The target is a MarR family transcriptional regulator from Spirochaetia.

Target sequence: MYTDKNLGEQLLTTLDACNAQIQATFTELLEPYDLTLTEYRALQILWTEDGLASKQLARKLGKEGSSITPMVKSLEEKHFVQRRENPADARSACVFLTEKGKQARIPARTLDGQLLACLKHSGSLQEADLYTLLRLLDKALISLRT

Starting minibinder sequence: QDELLRELPEEFRPEAREILAEIRRDQRRSRRKGFLSREVRRLIWDLGMKMDEPSVDPFQEAIEEVIEEQ

All structures and binding changes described here are computational predictions, not experimental observations.

## Phe35Tyr

The first candidate adds a hydroxyl to Phe35, a binder loop residue that rests against the target's Thr25, Glu28, Leu29 and Cys118. The mutation is predicted to be deleterious, and the starting design remains the parent. The variant cannot be placed reliably on the target, so poor accommodation of the hydroxyl is only a possible explanation.

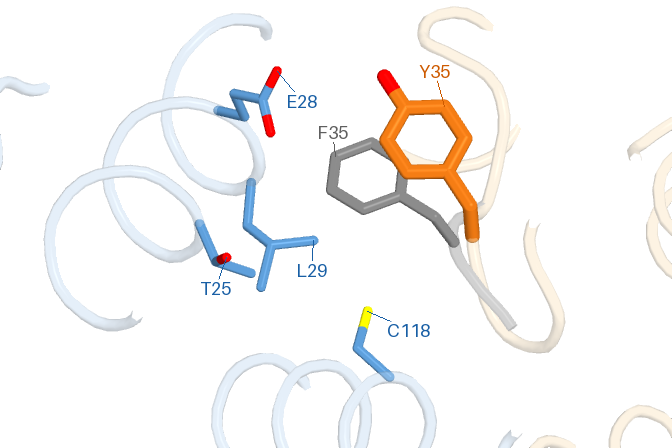
Phe35Tyr is laid onto the parent's pose, with the old side chain gray, the new one orange, and target Thr25, Glu28, Leu29 and Cys118 blue. Throughout, dashed lines are the polar contacts of just the one model drawn; the description keeps to bonds found in a majority of the models.

## Phe35Arg/Gln60Ala

The same ring becomes arginine, while binder Gln60, which meets target Thr110 from helix 4, shrinks to alanine. The pair is predicted to be roughly neutral and is not kept. Arg35 forms a salt bridge with target Glu28 and retains Cys118 but loses Thr25 and Leu29; Ala60 touches target Arg109 and Thr110. Gains and losses may cancel.

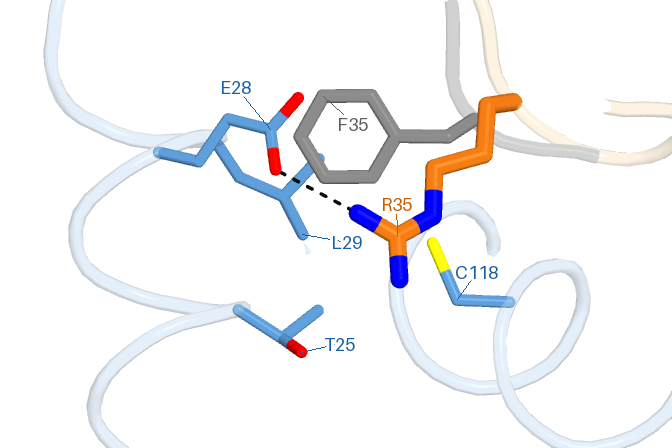
Phe35Arg appears with target Thr25, Glu28, Leu29 and Cys118.

## Glu68Leu

Binder Glu68, in helix 4, forms a salt bridge with target Lys120. Replacing it with leucine is predicted to be beneficial, and this candidate becomes the parent. Leu68 lies against Lys120, while binder Glu64 takes over the salt bridge. The binder thus seems to gain nonpolar contact without sacrificing charge pairing.

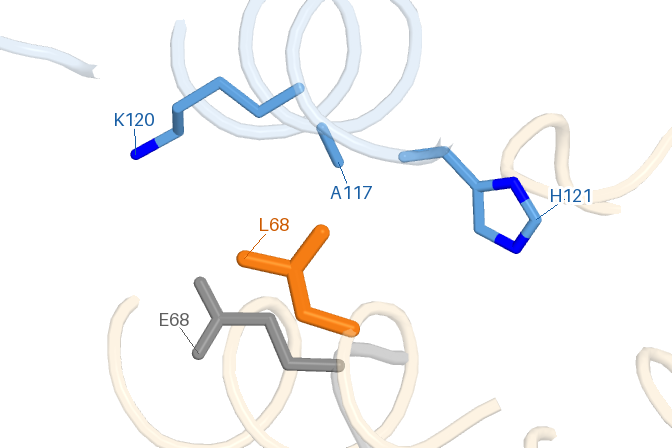
Glu68Leu is shown beside target Ala117, Lys120 and His121.

## Leu68Tyr

The new leucine against target Lys120 is exchanged for tyrosine. The predicted effect is strongly deleterious, so leucine stays. Tyr68 reaches target Ala117 and Lys120, but despite some gains elsewhere, binder Glu64 loses its salt bridge, and binder Gln60 and Ile67 leave target Gly113 and Ala117. The bulky ring may displace helix 4.

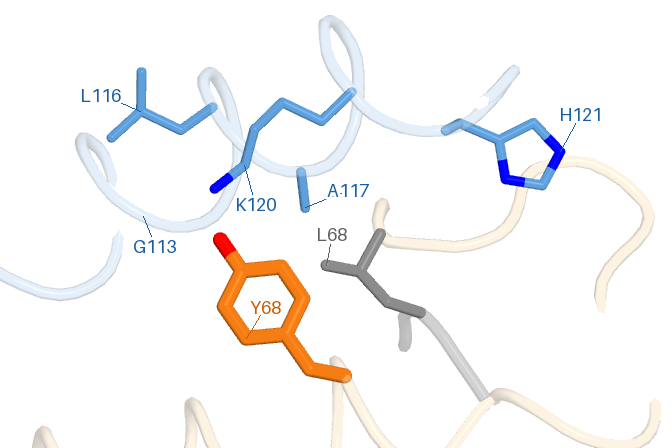
Leu68Tyr is drawn with target Gly113, Leu116, Ala117, Lys120 and His121.

## Gln60Ser

Binder Gln60, which touches target Thr110 and Gly113 in this parent, is shortened to serine. This is predicted to be beneficial and is carried forward. Ser60 keeps only Thr110, binder Leu68 gains target Ala117, and binder Lys33 stops resting against target His121. A smaller residue may let helix 4 settle more closely.

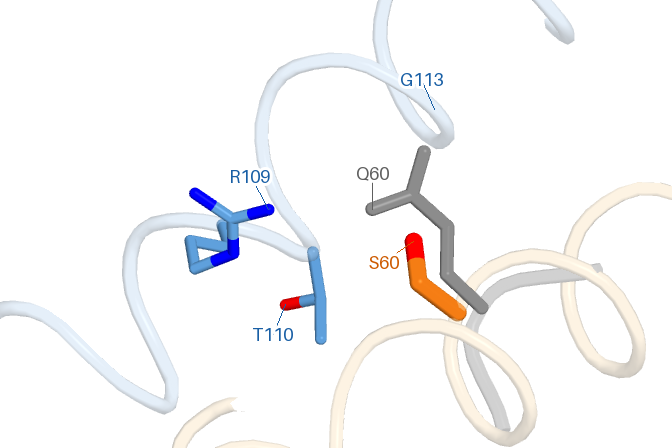
Gln60Ser appears with target Arg109, Thr110 and Gly113.

## Arg32Tyr/Glu64Ile

Two binder charges are removed: loop residue Arg32 pairs with target Glu28, and Glu64 pairs with target Lys120 while lying near the like-charged Glu127. The candidate is predicted to be deleterious and is dropped. Tyr32 only grazes target Gln21, and Ile64 meets target Gly113. Losing two salt bridges probably outweighs any relief from repulsion.

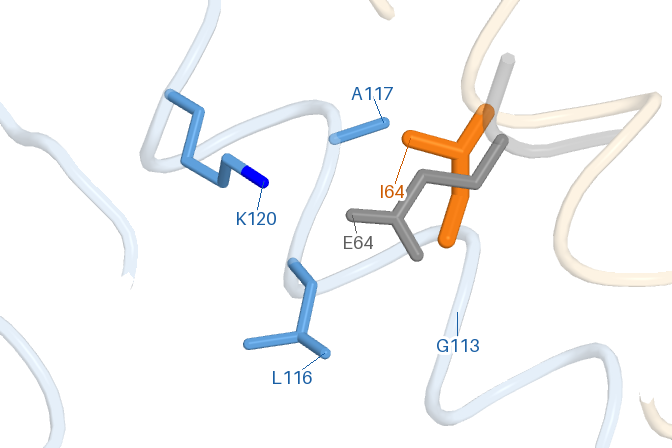
Glu64Ile is shown with target Gly113, Leu116, Ala117 and Lys120.

## Arg38Gln/Glu53Lys

In binder helix 3, Arg38 pairs with target Glu31 and leans on Pro32; in helix 4, Glu53 pairs with target Arg105 and Arg109 and touches Ile106. Mutating both is predicted to be strongly deleterious, and the parent stands. Gln38 retains only Pro32, Lys53 finds no lasting partner, and binder Met49 and Met51 lose their backbone hydrogen bonds to target Gln103. Lost charge complementarity is the likely cause, though the two contributions cannot be separated.

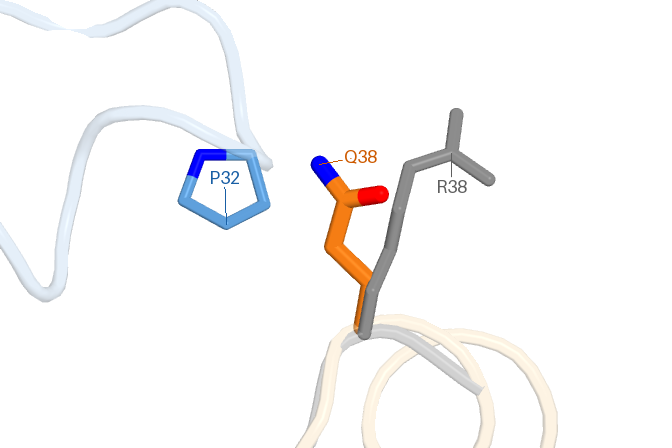
Arg38Gln appears beside target Pro32, with the parent laid onto the new pose.

## Ile44Glu/Leu68Lys

Charges replace binder Ile44, which contacts target Thr110 from helix 3, and Leu68, now against target Ala117, Lys120 and His121. A strongly deleterious effect is predicted, and neither is kept. No reliable bound arrangement emerges. Burying glutamate or bringing lysine near Lys120 could each be costly, but there are no contacts to confirm this.

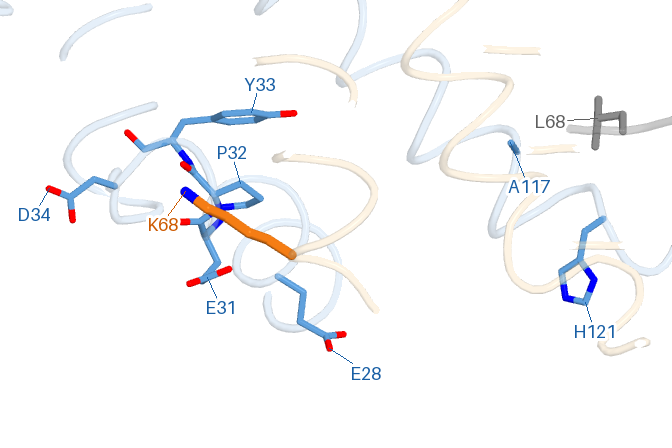
Leu68Lys is laid onto the parent's pose, with target residues including Glu28, Tyr33, Ala117 and His121.

## Met49Leu/Leu68Met

This candidate exchanges nonpolar residues at binder Leu68 and at Met49, which extends from helix 3 across target Gln103, Ala104 and Pro107. It is predicted to be strongly deleterious and is set aside. Leu49 touches only Gln103, and Met68 only target Ala117. Side-chain shape appears to matter beyond hydrophobicity at one or both sites.

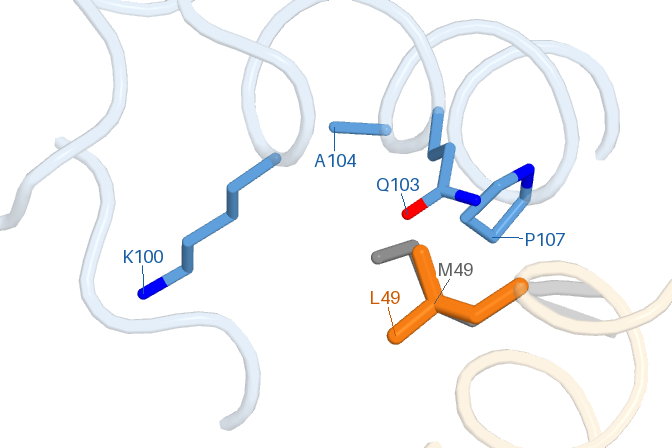
Met49Leu is drawn with target Lys100, Gln103, Ala104 and Pro107.

## Leu8Ile/Glu61Arg

Neither binder Leu8, in a loop, nor Glu61, in helix 4, makes a persistent target contact. Together their mutations are predicted to be beneficial, giving a new parent. Ile8 and Arg61 also lack steady partners, so the contacts do not explain the gain. An effect on the binder's fold or overall charge is possible.

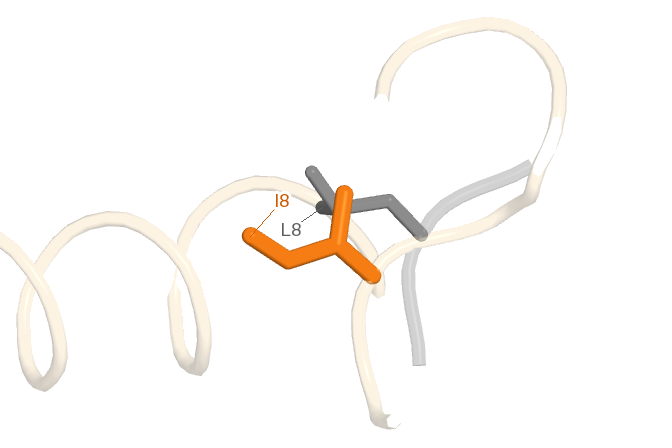
Leu8Ile is shown with no target residue near enough to draw.

## Phe35Arg

Arginine now replaces binder Phe35 alone, removing the ring from target Thr25, Glu28, Leu29 and Cys118. The mutation is predicted to be deleterious, and phenylalanine stays. Arg35 pairs with Glu28 and touches Cys118, while binder Arg41 loses its hydrogen bond to the Leu29 backbone. The added salt bridge apparently cannot repay the lost packing.

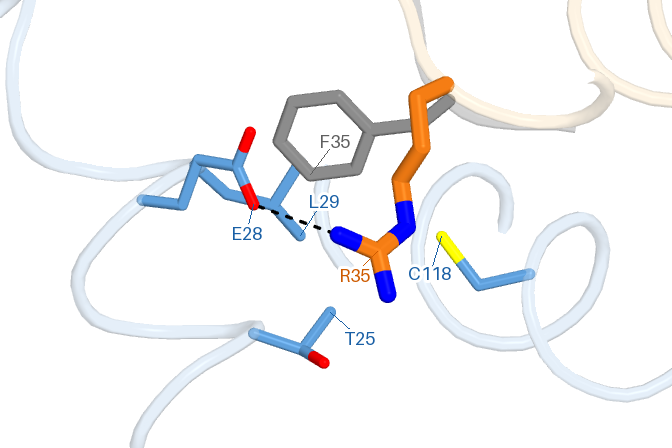
Phe35Arg is drawn among target Thr25, Glu28, Leu29 and Cys118.

## Arg32Lys

Binder Arg32, the salt-bridge partner of target Glu28, becomes lysine. The change is predicted to be strongly deleterious and is not retained. Lys32 keeps the positive charge but scarcely reaches Glu28, suggesting that this pairing needs arginine's length and broad guanidinium group.

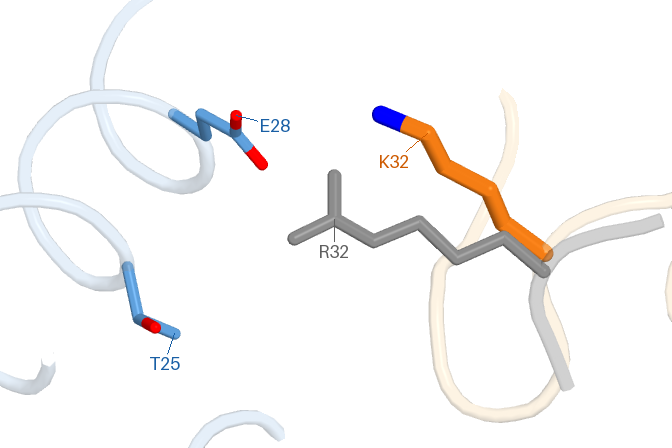
Arg32Lys appears beside target Thr25 and Glu28.

## Gly34Ala/Phe35Arg

Phe35Arg is combined with a methyl group at binder Gly34, a loop residue that skims target Gln114, Ala117, Cys118 and His121. The prediction is strongly deleterious, leaving the parent unchanged. Ala34 presses against Cys118 and His121, and Arg35 hydrogen-bonds to target Thr25 and pairs with Glu28. Binder Arg32 loses its own bridge to Glu28, so the new contacts may come at the cost of a shifted loop.

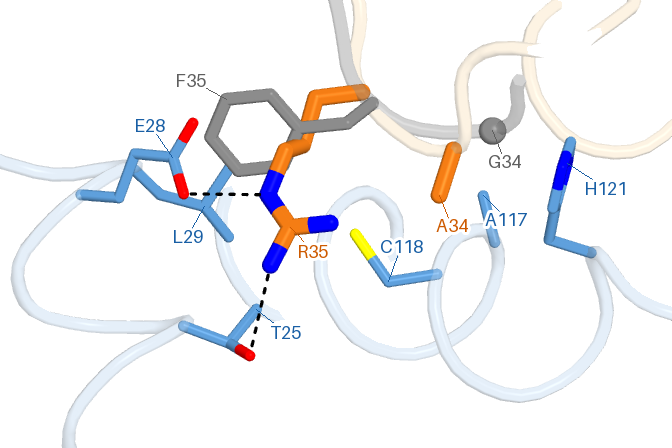
Gly34Ala/Phe35Arg is shown with target Thr25, Glu28, Leu29, Ala117, Cys118 and His121.

## Lys33Pro/Phe35Arg

Here Phe35Arg accompanies proline at binder Lys33, whose loop backbone hydrogen-bonds to target His121. This pair is predicted to be deleterious and is discarded. Pro33 only brushes His121. Arg35 again contacts target Glu28 and Cys118, and binder Arg41 again loses its bond to target Leu29. The resemblance to Phe35Arg alone points to the missing ring.

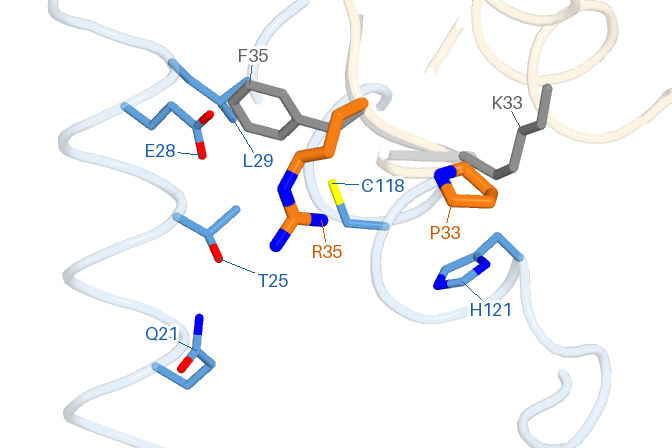
Lys33Pro/Phe35Arg appears with target Gln21, Thr25, Glu28, Leu29, Cys118 and His121.

## Lys33Pro

Proline alone replaces binder Lys33, the backbone partner of target His121. The result is predicted to be about neutral, and the parent is kept. Pro33 makes only glancing contact with His121, so the hydrogen bond seems dispensable. This supports Arg35 as the liability in the preceding pair.

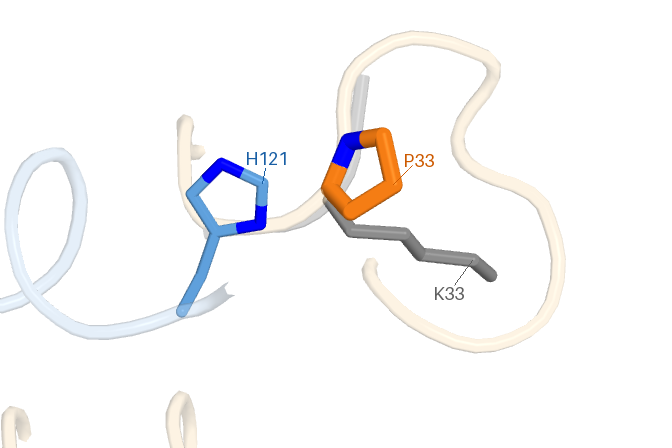
Lys33Pro is drawn beside target His121.

## Gly34Ala

Binder Gly34, in light contact with target Gln114, Ala117, Cys118 and His121, becomes alanine on its own. This is predicted to be strongly deleterious, so glycine remains. Ala34 lodges against Cys118 and His121, and binder Ser60 gains a hydrogen bond to the backbone of target Arg109. However, binder Phe35 and Glu53 lose packing against target Thr25 and Arg109, respectively. The loop probably needs glycine's small size or backbone freedom.

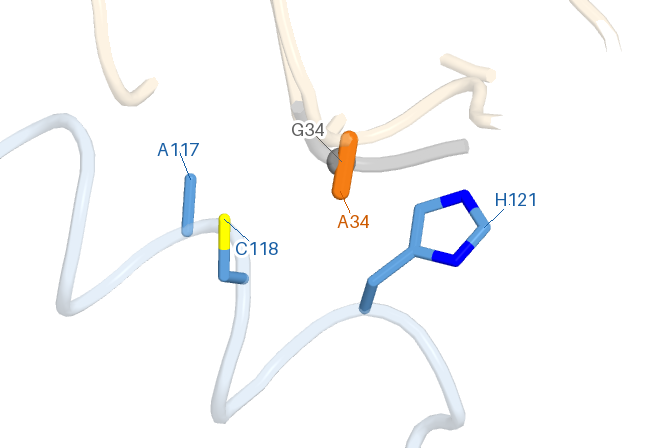
Gly34Ala is shown with target Ala117, Cys118 and His121.

## The resulting design

The best design carries Leu8Ile/Gln60Ser/Glu61Arg/Glu68Leu. Together these mutations are predicted to be strongly beneficial relative to the start, and the interface is modelled with confidence.

Final sequence: QDELLREIPEEFRPEAREILAEIRRDQRRSRRKGFLSREVRRLIWDLGMKMDEPSVDPFSRAIEEVILEQ

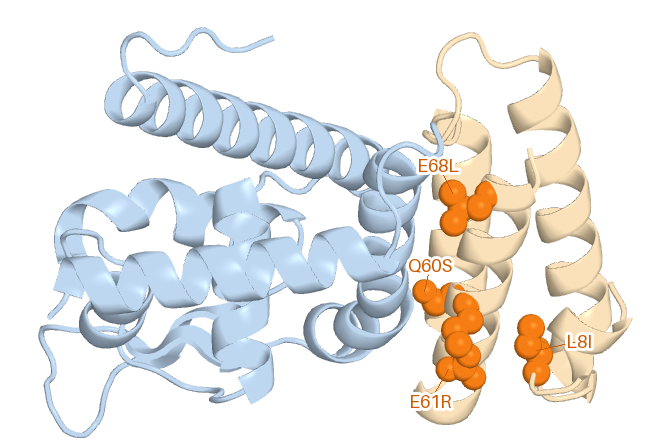
The final complex has the target in pale blue and the binder in pale orange, with mutated side chains as orange spheres.

## What the target favors

The predictions favor a binder loop with arginine at 32 to reach target Glu28, glycine at 34, and phenylalanine at 35 to cover target Thr25, Leu29 and Cys118. Position 33 tolerates proline.

In binder helix 3, the modelled interface uses Arg38 opposite target Glu31, Arg41 and Arg42 for hydrogen bonds to the target backbone, and Ile44, Trp45 and Met49 for packing. Helix 4 supplies acids: Glu53 and Asp57 face target Arg109, and Glu64 faces target Lys120. These binder residues are mutated only in pairs or not at all, so their individual importance is less certain. Single mutations support a small serine at 60 and leucine at 68, while Ile8 and Arg61 are favored as a pair for unexplained reasons.

The predictions disfavor lysine at 32, even a methyl group at 34, tyrosine or arginine at 35, and tyrosine at 68. They also weigh against combinations that strip away salt bridges without replacing them or put charges at nonpolar contacts. Added contact appears worthwhile only when the surrounding interface stays largely intact.